# Redesigning a Minibinder Against ATP Synthase Subunit Delta

## The starting design and how it sat

The target was ATP synthase subunit delta from Bacillota, a protein of the stalk that helps hold the enzyme's two halves together; the sequence used may be a single domain of it. Every structure and every outcome below was computed, not measured, so whether any of these designs truly binds is unknown.

Target sequence: MVESLQPYGQALYDVAKETNKEAEYLHILEELCRIWKREKDFVLVLSHPKISKTKKKKLLMNLFSSQLDPTLMQTLLVFTEHGVVFALPKIFEAYQKCYQEDHNIELVLVKSASALSAEQVDSLTKMLEKKLQKKVSLTVKIEPELIAGLRVQAGNLVLDNTLLSSLETIKEKITS

Starting design, a minibinder of 77 residues: QFLFDFEDYNKLSILALFIIIGLILLRFNKKSKEEVIKKAYKIAKDFMEDDDDFDEEFLEEAYEYFKKYIDELDDDQ

Predicted structure:
């Protein structure tokens, strides 16, 4: 189902890039998706087969047109016409992939036994960027069952034991 | 829990519509309660007025309950 929405995410990204707003749209779409995830009854209205597309478009215009640029607003109306606007979070996932590929960003998952400080996250990010020769976006998950260790996954690459020496380098930079 | 009865616009369905609109206006648009109450009326009426079954009396009754709901909400965001 996510793959069937990829063309909508690509189209949204192309629209944003044409106007050099691809980073701006990341922020706006994240806020919109918080609404879709939080307000389940609103999503039920948008997906309801008995509510006309005209009424759905009116509702969206009345709620969001003052907050969104006209191009993004029109894109939401096109999604409504195609019956997919209810799934905006999935469309945004596809948008994010387009952004990351276009900006050469590697998504890295770090599993840690304990919370990492902002400084530790920054140092790890920079080290991985040097190693991978790409921009890196880190997500940290706390897994207490990992005893005194880190597990790093970058796409299909898993970096266990080598990260212990990298963590020691990060600690040295913070304590010096 | 769907909010509309498609064959009838009952007071409960209209109230649910007001609440959806109101919460989005409060949380996304950061409107004051007074602004939310005023704008929600216009938005809900606009959504419904094209229907042959539109009942302005039901709209007004639901609106009175909605106003009370918004006034009684906690202000913590």
């Amino acid at each position: 189902m996510v793959e069937s929405l990829q063309p909508y995410g690509q189209a949204l990204y192309d629209v944003a890039k044409e106007t050099n707003k691809e980073a701006e749209y990341l922020h706006i779409l994240e806020e919109l998706c918080r609404i879709w995830k939080r307000e389940k009854d609103f999503v039920l209205v948008l997906s309801h087969p008995k509510i006309s597309k005209t009424k759905k478009k009116k509702l969206l215009m009345n709620l969001f047109s003052s907050q969104l640029d006209p191009t993004l607003m029109q894109t939401l109306l096109v999604f409504t016409e195609h019956g997919v606007v209810f799934a905006l979070p999935k469309i945004f996932e596809a948008y994010q992939k387009c952004y990351q590929e276009d900006h050469n960003i590697e998504l890295v998952l770090v599993k840690s036994a304990s919370a990492l400080s902002a400084e530790q996250v920054d140092s790890l990010t920079k080290m991985l960027e040097k190693k991978l020769q790409k921009k890196v976006s880190l997500t940290v998950k706390i897994e207490p069952e990992l005893i005194a260790g880190l597990r790093v996954q970058a796409g299909n690459l898993v970096l266990d034991n080598t990260l212990l020496s990298s963590l020691e380098t990060i600690k040295e930079k913070i304590t010096s | 829990q769907f909010l509309f009865d498609f064959e009838d616009y009952n007071k409960l369905s209209i109230l649910a519509l007001f609440i959806i609109i109101g919460l989005i206006l409060l949380r996304f648009n950061k409107k004051s309660k007074e602004e939310v109450i005023k704008k929600a009326y216009k938005i809900a009426k606009d959504f419904m007025e094209d229907d042959d079954d539109f009942d302005e009396e039901f709209l007004e009754e639901a609106y009175e309950y909605f106003k009370k709901y918004i006034d009684e909400l906690d202000d913590d965001q």

The binder placed its first helix along a mostly greasy groove on the target. Binder Ile24 and Phe28 lay at its centre, against target Ile35 and Phe64, with Phe42, Leu63, Leu32 and Gln67 also in reach of one or the other. Binder Leu25 rested on target Leu63, and Ile21 on Leu59. At the groove's edge, binder Arg27 formed a salt bridge with target Glu39, though it also sat close to the like-charged Arg38.

The second helix contributed Phe47, against target Ile51, Lys55 and Leu59, while Ile43 and Asp46 both met Asn62. Binder Asp50 and Asp51 paired with target Lys58 and Lys55. The N-terminal loop laid Phe2, Phe4 and Phe6 near target Leu44, Val45, His48 and Ile51.

## R27Y/I43Y

With R27Y/I43Y, one swap in each of the first two helices, the binder was predicted to bind the target less avidly, and the working design stood. Arg27 had bridged to target Glu39; Tyr27 merely grazed Arg38. Tyr43 still rested on target Asn62 and added a side-chain hydrogen bond to that residue's backbone, while binder Phe47 gained Val45. A likely reason is the lost charge pairing, since tyrosine carries no charge to offer Glu39, but the swaps were not separated.

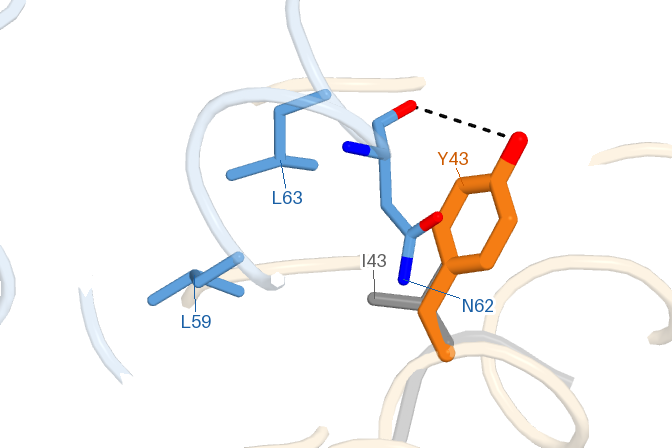
Close-up of I43Y, with the old side chain in gray, the new one in orange, and target Leu59, Asn62 and Leu63 in blue. These views use one predicted model apiece and draw its polar contacts as dashes; the text follows the consensus of the predictions, so the two can differ.

## L23R/D46E

Of the two, the working design and the L23R/D46E candidate, the better binder was predicted to be the candidate, which became the new working design. Leu23, in helix 1, had made only slight contact with target Glu39. Arg23 lay against it and formed a salt bridge, despite sitting near the like-charged Arg38, and Arg27 gave up its own bridge to Glu39. In helix 2, Glu46 kept the hydrogen bond to target Asn62 that Asp46 had made, and the backbone of Phe47 gained one to Lys55. The new opposite-charge pair probably helped, though D46E may have shared in the gain.

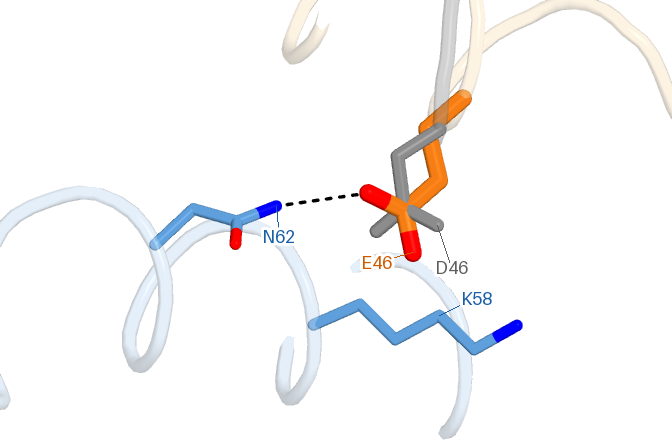
Close-up of D46E, with target Lys58 and Asn62.

## Q1A/L25A

Per the model, binding after Q1A/L25A moved downward relative to the working design, which was kept. Gln1, in the N-terminal loop, had only brushed target Leu44, and Ala1 touched nothing steadily. Leu25, in helix 1, had rested on target Leu63; Ala25 lost that contact, and neighbouring Ile21 lost Leu59. Arg27 regained its salt bridge with Glu39, evidently without making up the difference. Alanine is probably too small to fill leucine's place, although Q1A was changed at the same time.

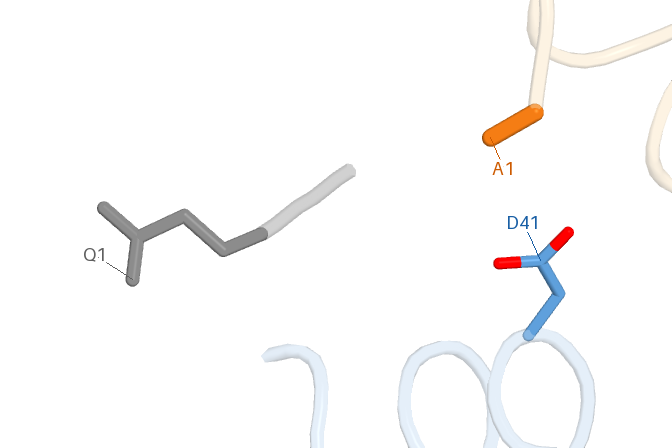
Close-up of Q1A, with the old binder laid onto the new pose and target Asp41 shown.

## F2N/F47G

Versus the working design, the F2N/F47G candidate was predicted to be a much weaker binder, and it was set aside. By this stage Phe2, in the loop, held no steady target contact. Phe47, in helix 2, was busy: it lay against target Val45, Ile51, Lys55 and Leu59, and its backbone hydrogen-bonded to Lys55. The model could not place this candidate reliably, so its new contacts are unknown. Glycine has no side chain with which to replace the phenylalanine's broad contact, which may explain much of the loss.

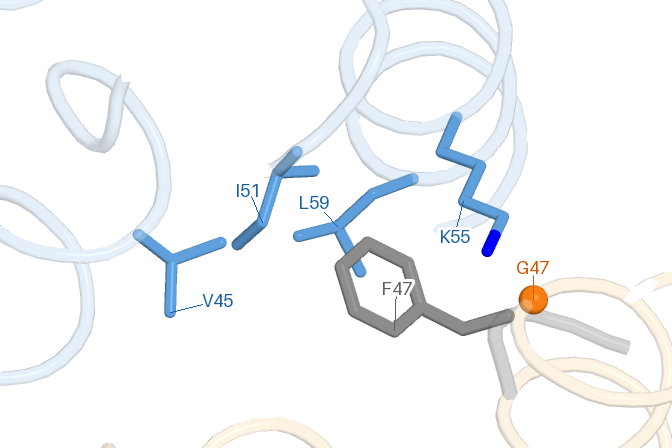
Close-up of F47G, with target Val45, Ile51, Lys55 and Leu59.

## I24W/F47K

With I24W/F47K, the binder was predicted to bind the target far less avidly, and the working design again stood. Ile24 had sat in the groove against target Ile35, Phe42, Leu63 and Phe64, and Phe47 had covered its patch from helix 2. Once more the model gave no trustworthy placement, so what Trp24 and Lys47 touched cannot be said. Tryptophan is much bulkier than isoleucine, and Lys47 would bring positive charge to a site beside target Lys55. Either could have hurt, and the pair does not show which did.

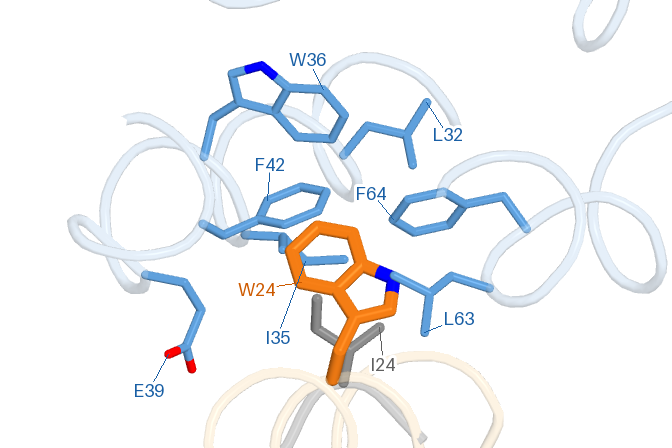
Close-up of I24W, with the variant laid onto the earlier design's pose and target Leu32, Ile35, Trp36, Glu39, Phe42, Leu63 and Phe64 shown.

## L3W/I24L

Of the two, the working design and the L3W/I24L candidate, the better binder was predicted to be the working design. Leu3, in the loop, had rested on target Val45; Trp3 left it and only skimmed Asp41. In helix 1, Leu24 kept target Phe42 and Leu63 but lost Ile35 and Phe64. Leucine is as greasy as isoleucine but shaped differently, so a poorer fit in the groove is a plausible cause. The loop swap could also have contributed.

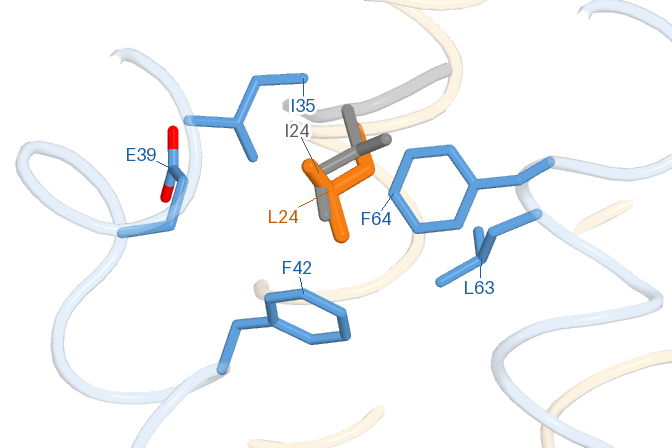
Close-up of I24L, with target Ile35, Glu39, Phe42, Leu63 and Phe64.

## F2M/F4Y

Per the model, binding after F2M/F4Y moved neither up nor down, and the working design was retained. Both swaps lay in the N-terminal loop. Phe2 had no steady partner, and Met2 found only a glancing touch on target Asp41. Phe4 had rested on His48, a contact Tyr4 did not keep, while Ile21 in helix 1 picked up Leu63. The loop's hold on His48 was apparently worth little, or was offset by the gain elsewhere.

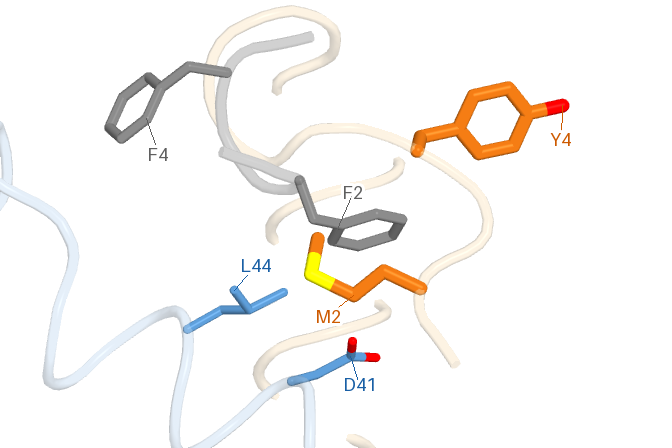
Close-up of F4Y and F2M, with the old binder laid onto the new pose and target Asp41 and Leu44 shown.

## L3M/I43V

Versus the working design, the L3M/I43V candidate was predicted to be an equally good binder, so nothing was carried forward. Met3 lost the loop's contact with target Val45, but Phe4 took it over, and Phe6 settled against Leu44 and His48. In helix 2, Val43 still rested on Asn62 as Ile43 had. Valine is slightly smaller yet equally nonpolar, which fits the lack of change.

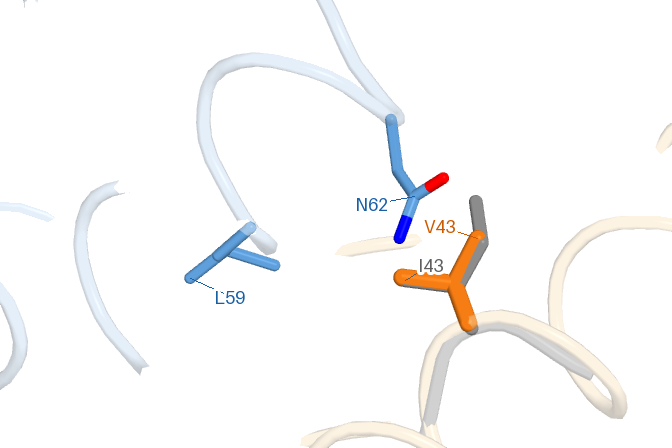
Close-up of I43V, with target Leu59 and Asn62.

## L3V/K39E

With L3V/K39E, the binder was predicted to bind the target just as before, and the working design stayed. Val3 lost target Val45, and Phe4 again covered it. The binder's own residue 39, in helix 2, touched nothing on the target as either lysine or glutamate. Binder Arg27 regained a salt bridge with the target's Glu39, with no predicted benefit overall.

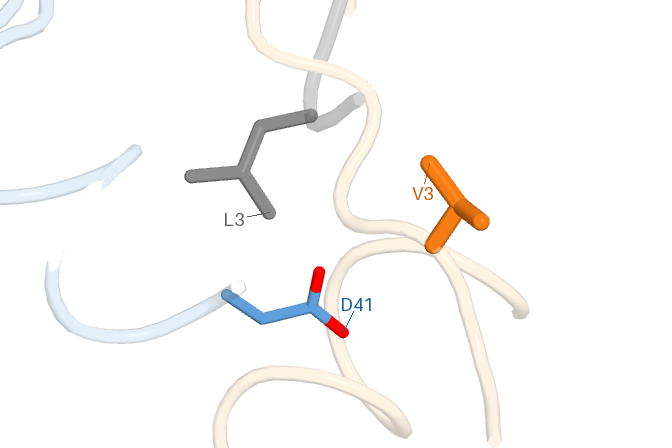
Close-up of L3V, with the old binder laid onto the new pose and target Asp41 shown.

## F2P/E46S

Of the two, the working design and the F2P/E46S candidate, neither was predicted to be the better binder, and the former was kept. Pro2, in the loop, rested on target Leu44, where Phe2 had held nothing steadily. In helix 2, Ser46 lost the hydrogen bond that Glu46 had made to Asn62, but its backbone formed one to Lys58. The exchange of contacts may simply have balanced out.

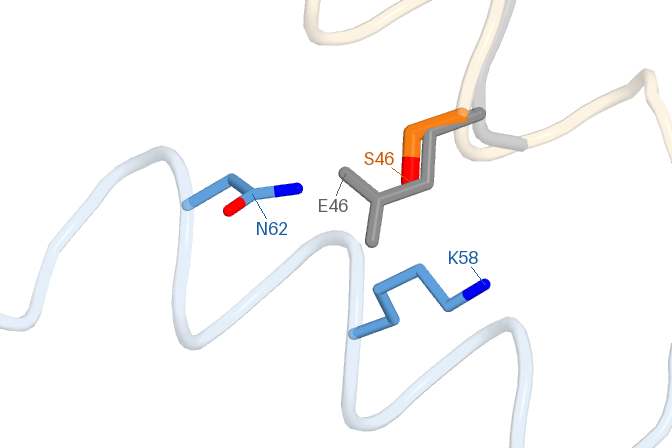
Close-up of E46S, with target Lys58 and Asn62.

## I20T/Y65K

Per the model, binding after I20T/Y65K moved upward relative to the working design, and both swaps were carried forward. Ile20, in helix 1, had rested on target Asp41 and Phe42. Thr20 kept Phe42, gave up Asp41 and hydrogen-bonded to Glu39, while Ile24 also came to lie against Glu39. Residue 65, in helix 3, made no steady target contact before or after. A polar side chain probably suits the acidic Glu39 better than a greasy one, but a contribution from Lys65 cannot be excluded.

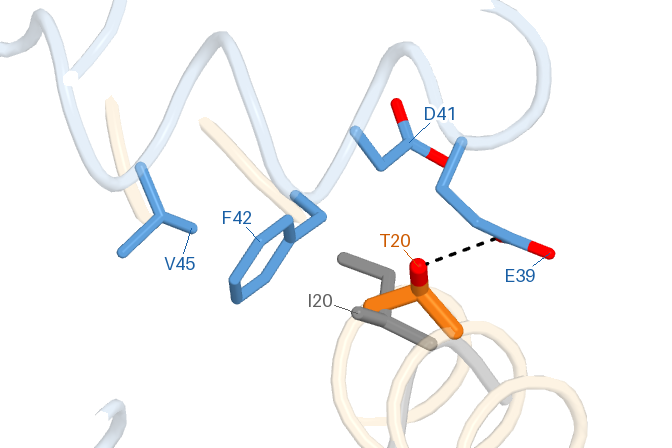
Close-up of I20T, with target Glu39, Asp41, Phe42 and Val45.

## K11V/D51F

Versus the working design, the K11V/D51F candidate was predicted to be an equally good binder, and it was not adopted. Both positions lay in loops. Residue 11 touched nothing steadily as lysine or valine. Asp51 had only grazed target Lys55, whereas Phe51 lay firmly against it, and binder Glu7 gained a salt bridge with Lys50. The contacts do not explain why these additions brought no predicted gain.

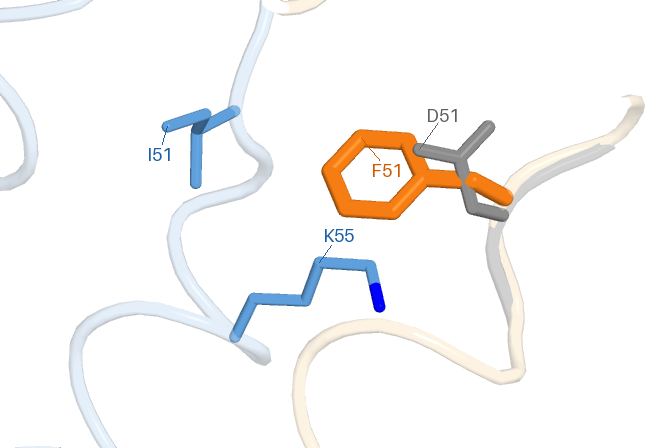
Close-up of D51F, with target Ile51 and Lys55.

## R23M/E46I

With R23M/E46I, the binder was predicted to bind the target less avidly, so the working design was kept. Met23, in helix 1, still lay against target Glu39 but could not form arginine's salt bridge. In helix 2, Ile46 lost Glu46's hydrogen bond to Asn62 and scarcely met that residue. Both swaps removed a charged side chain from a polar contact, which probably explains the loss between them.

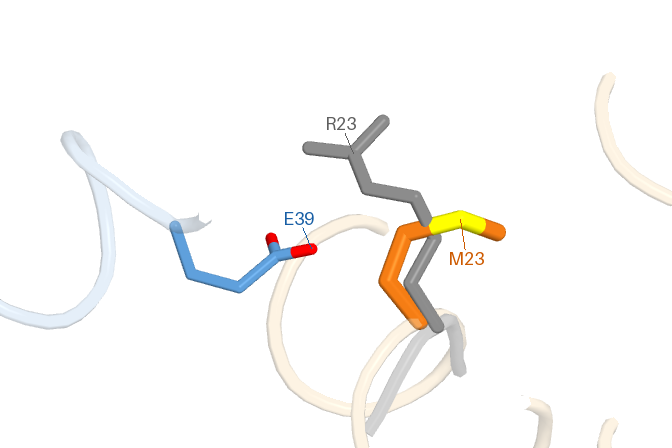
Close-up of R23M, with target Glu39.

## E46H/D50Q

Of the two, the working design and the E46H/D50Q candidate, neither was predicted to bind better, and no change was carried forward. His46 kept the hydrogen bond to target Asn62 and also rested on Lys58. Gln50, in the loop after helix 2, lay against Lys55, where Asp50 had held no steady contact. Phe4 gained Ile51, and Asn10 gained Leu44. Why so many added contacts left the prediction level is not clear from the model.

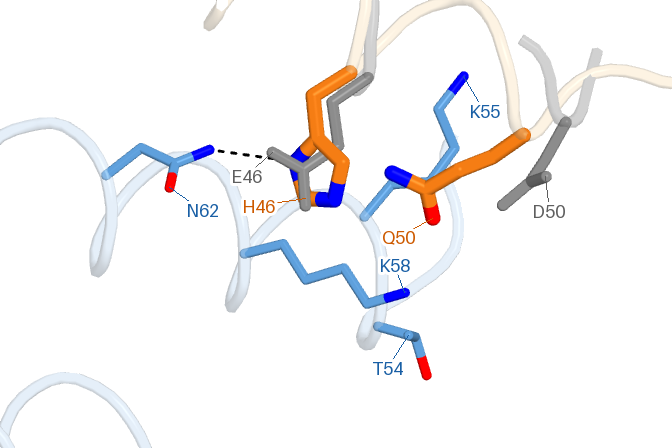
Close-up of E46H and D50Q, with target Thr54, Lys55, Lys58 and Asn62.

## L3E/D55S

Per the model, binding after L3E/D55S moved neither up nor down, and the working design stayed. Both residues lay in loops, and neither had a steady target contact before or after. Leu3 had already lost its earlier hold on Val45 in the current working design, so a change of charge there had little to act on.

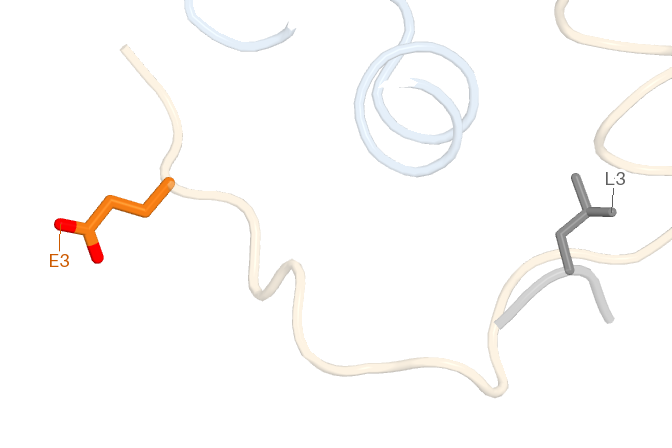
Close-up of L3E, with the old binder laid onto the new pose and no target residue close enough to be drawn.

## L17F/D51F

Versus the working design, the L17F/D51F candidate was predicted to be an equally good binder, and it was passed over. Phe17, in helix 1, reached target Val45 and Leu59, which Leu17 had not steadily touched. Phe51 again lay against Lys55, and Asp50 formed a salt bridge with the same lysine. The contacts offer no clear reason for the absence of a gain.

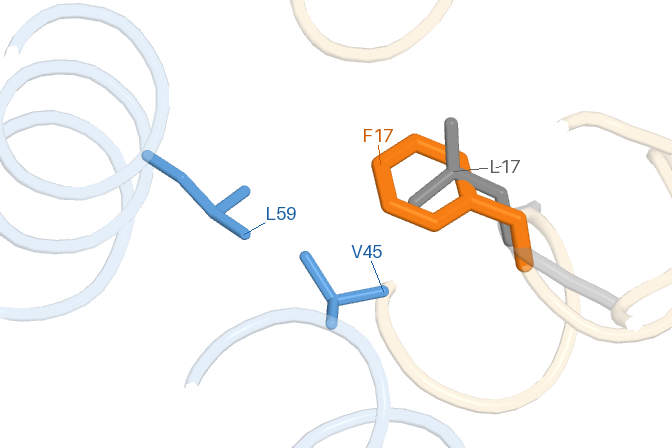
Close-up of L17F, with target Val45 and Leu59.

## K11L/A16V

With K11L/A16V, the binder was predicted to bind the target less avidly, and the working design stood. Leu11, in the loop, made no steady contact, as Lys11 had not. Val16, in helix 1, lay against target Asp41, which Ala16 had barely met. Phe6, Tyr9 and Asp50 gained contacts with Ile51, Lys55 and Lys58, but Thr20 lost its hydrogen bond to Glu39 and Ile24 its contact there. Losing those Glu39 contacts may have outweighed the gains.

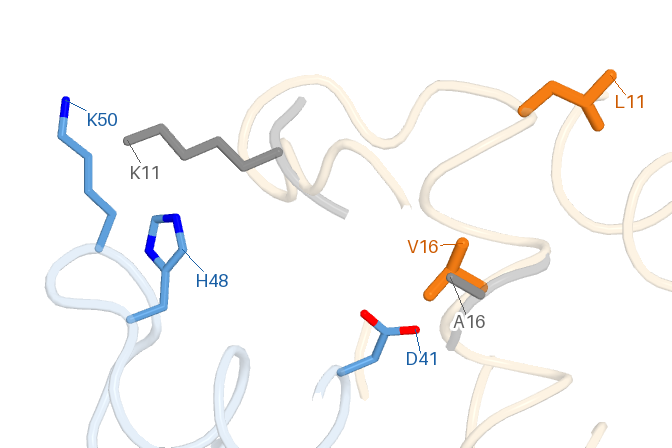
Close-up of A16V and K11L, with target Asp41, His48 and Lys50.

## The overall best design

The best design overall was the working design carrying L23R, D46E, I20T and Y65K. It was predicted to bind far better than the starting design.

Final design: QFLFDFEDYNKLSILALFITIGRILLRFNKKSKEEVIKKAYKIAKEFMEDDDDFDEEFLEEAYEKFKKYIDELDDDQ

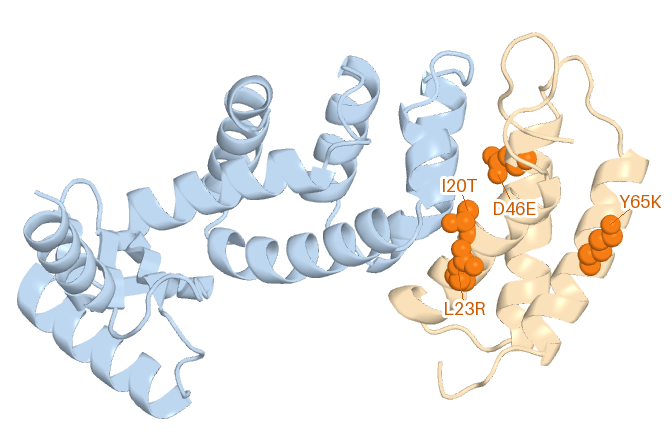
The whole final complex, with the target in pale blue, the binder in pale orange, and the side chains that differ from the start as orange spheres.

## What this target wants from a binder

The predictions favor a greasy first helix in the groove lined by target Ile35, Phe42, Leu63 and Phe64. Position 24 seems to want isoleucine: the candidates with leucine or tryptophan there both fared worse, though each carried a second swap. Leucine at 25 looks worth keeping, with the same caution. Phe28 spans much of the groove but was never varied.

Target Glu39 favors a polar or positive partner. Arg23 and Thr20 both met it in the final design, and the candidate that replaced Arg23 with methionine was predicted to be weaker. Arg27 can also pair with Glu39, but that bridge came and went without deciding the outcome.

On helix 2, position 47 appears to need a large aromatic side chain against Val45, Ile51, Lys55 and Leu59. Both candidates that lost it, to glycine or lysine, fell far behind, although neither tested it alone. Position 43 accepts valine as well as isoleucine. Position 46 tolerates glutamate, serine or histidine, while isoleucine appeared only in a weaker candidate.

The N-terminal loop was forgiving of several swaps at positions 2, 3 and 4, and new contacts around Lys55 brought no predicted gain. What the predictions warn against is emptying position 25 or 47, reshaping position 24, or giving up the polar contacts with Glu39 for extra contacts at the edge.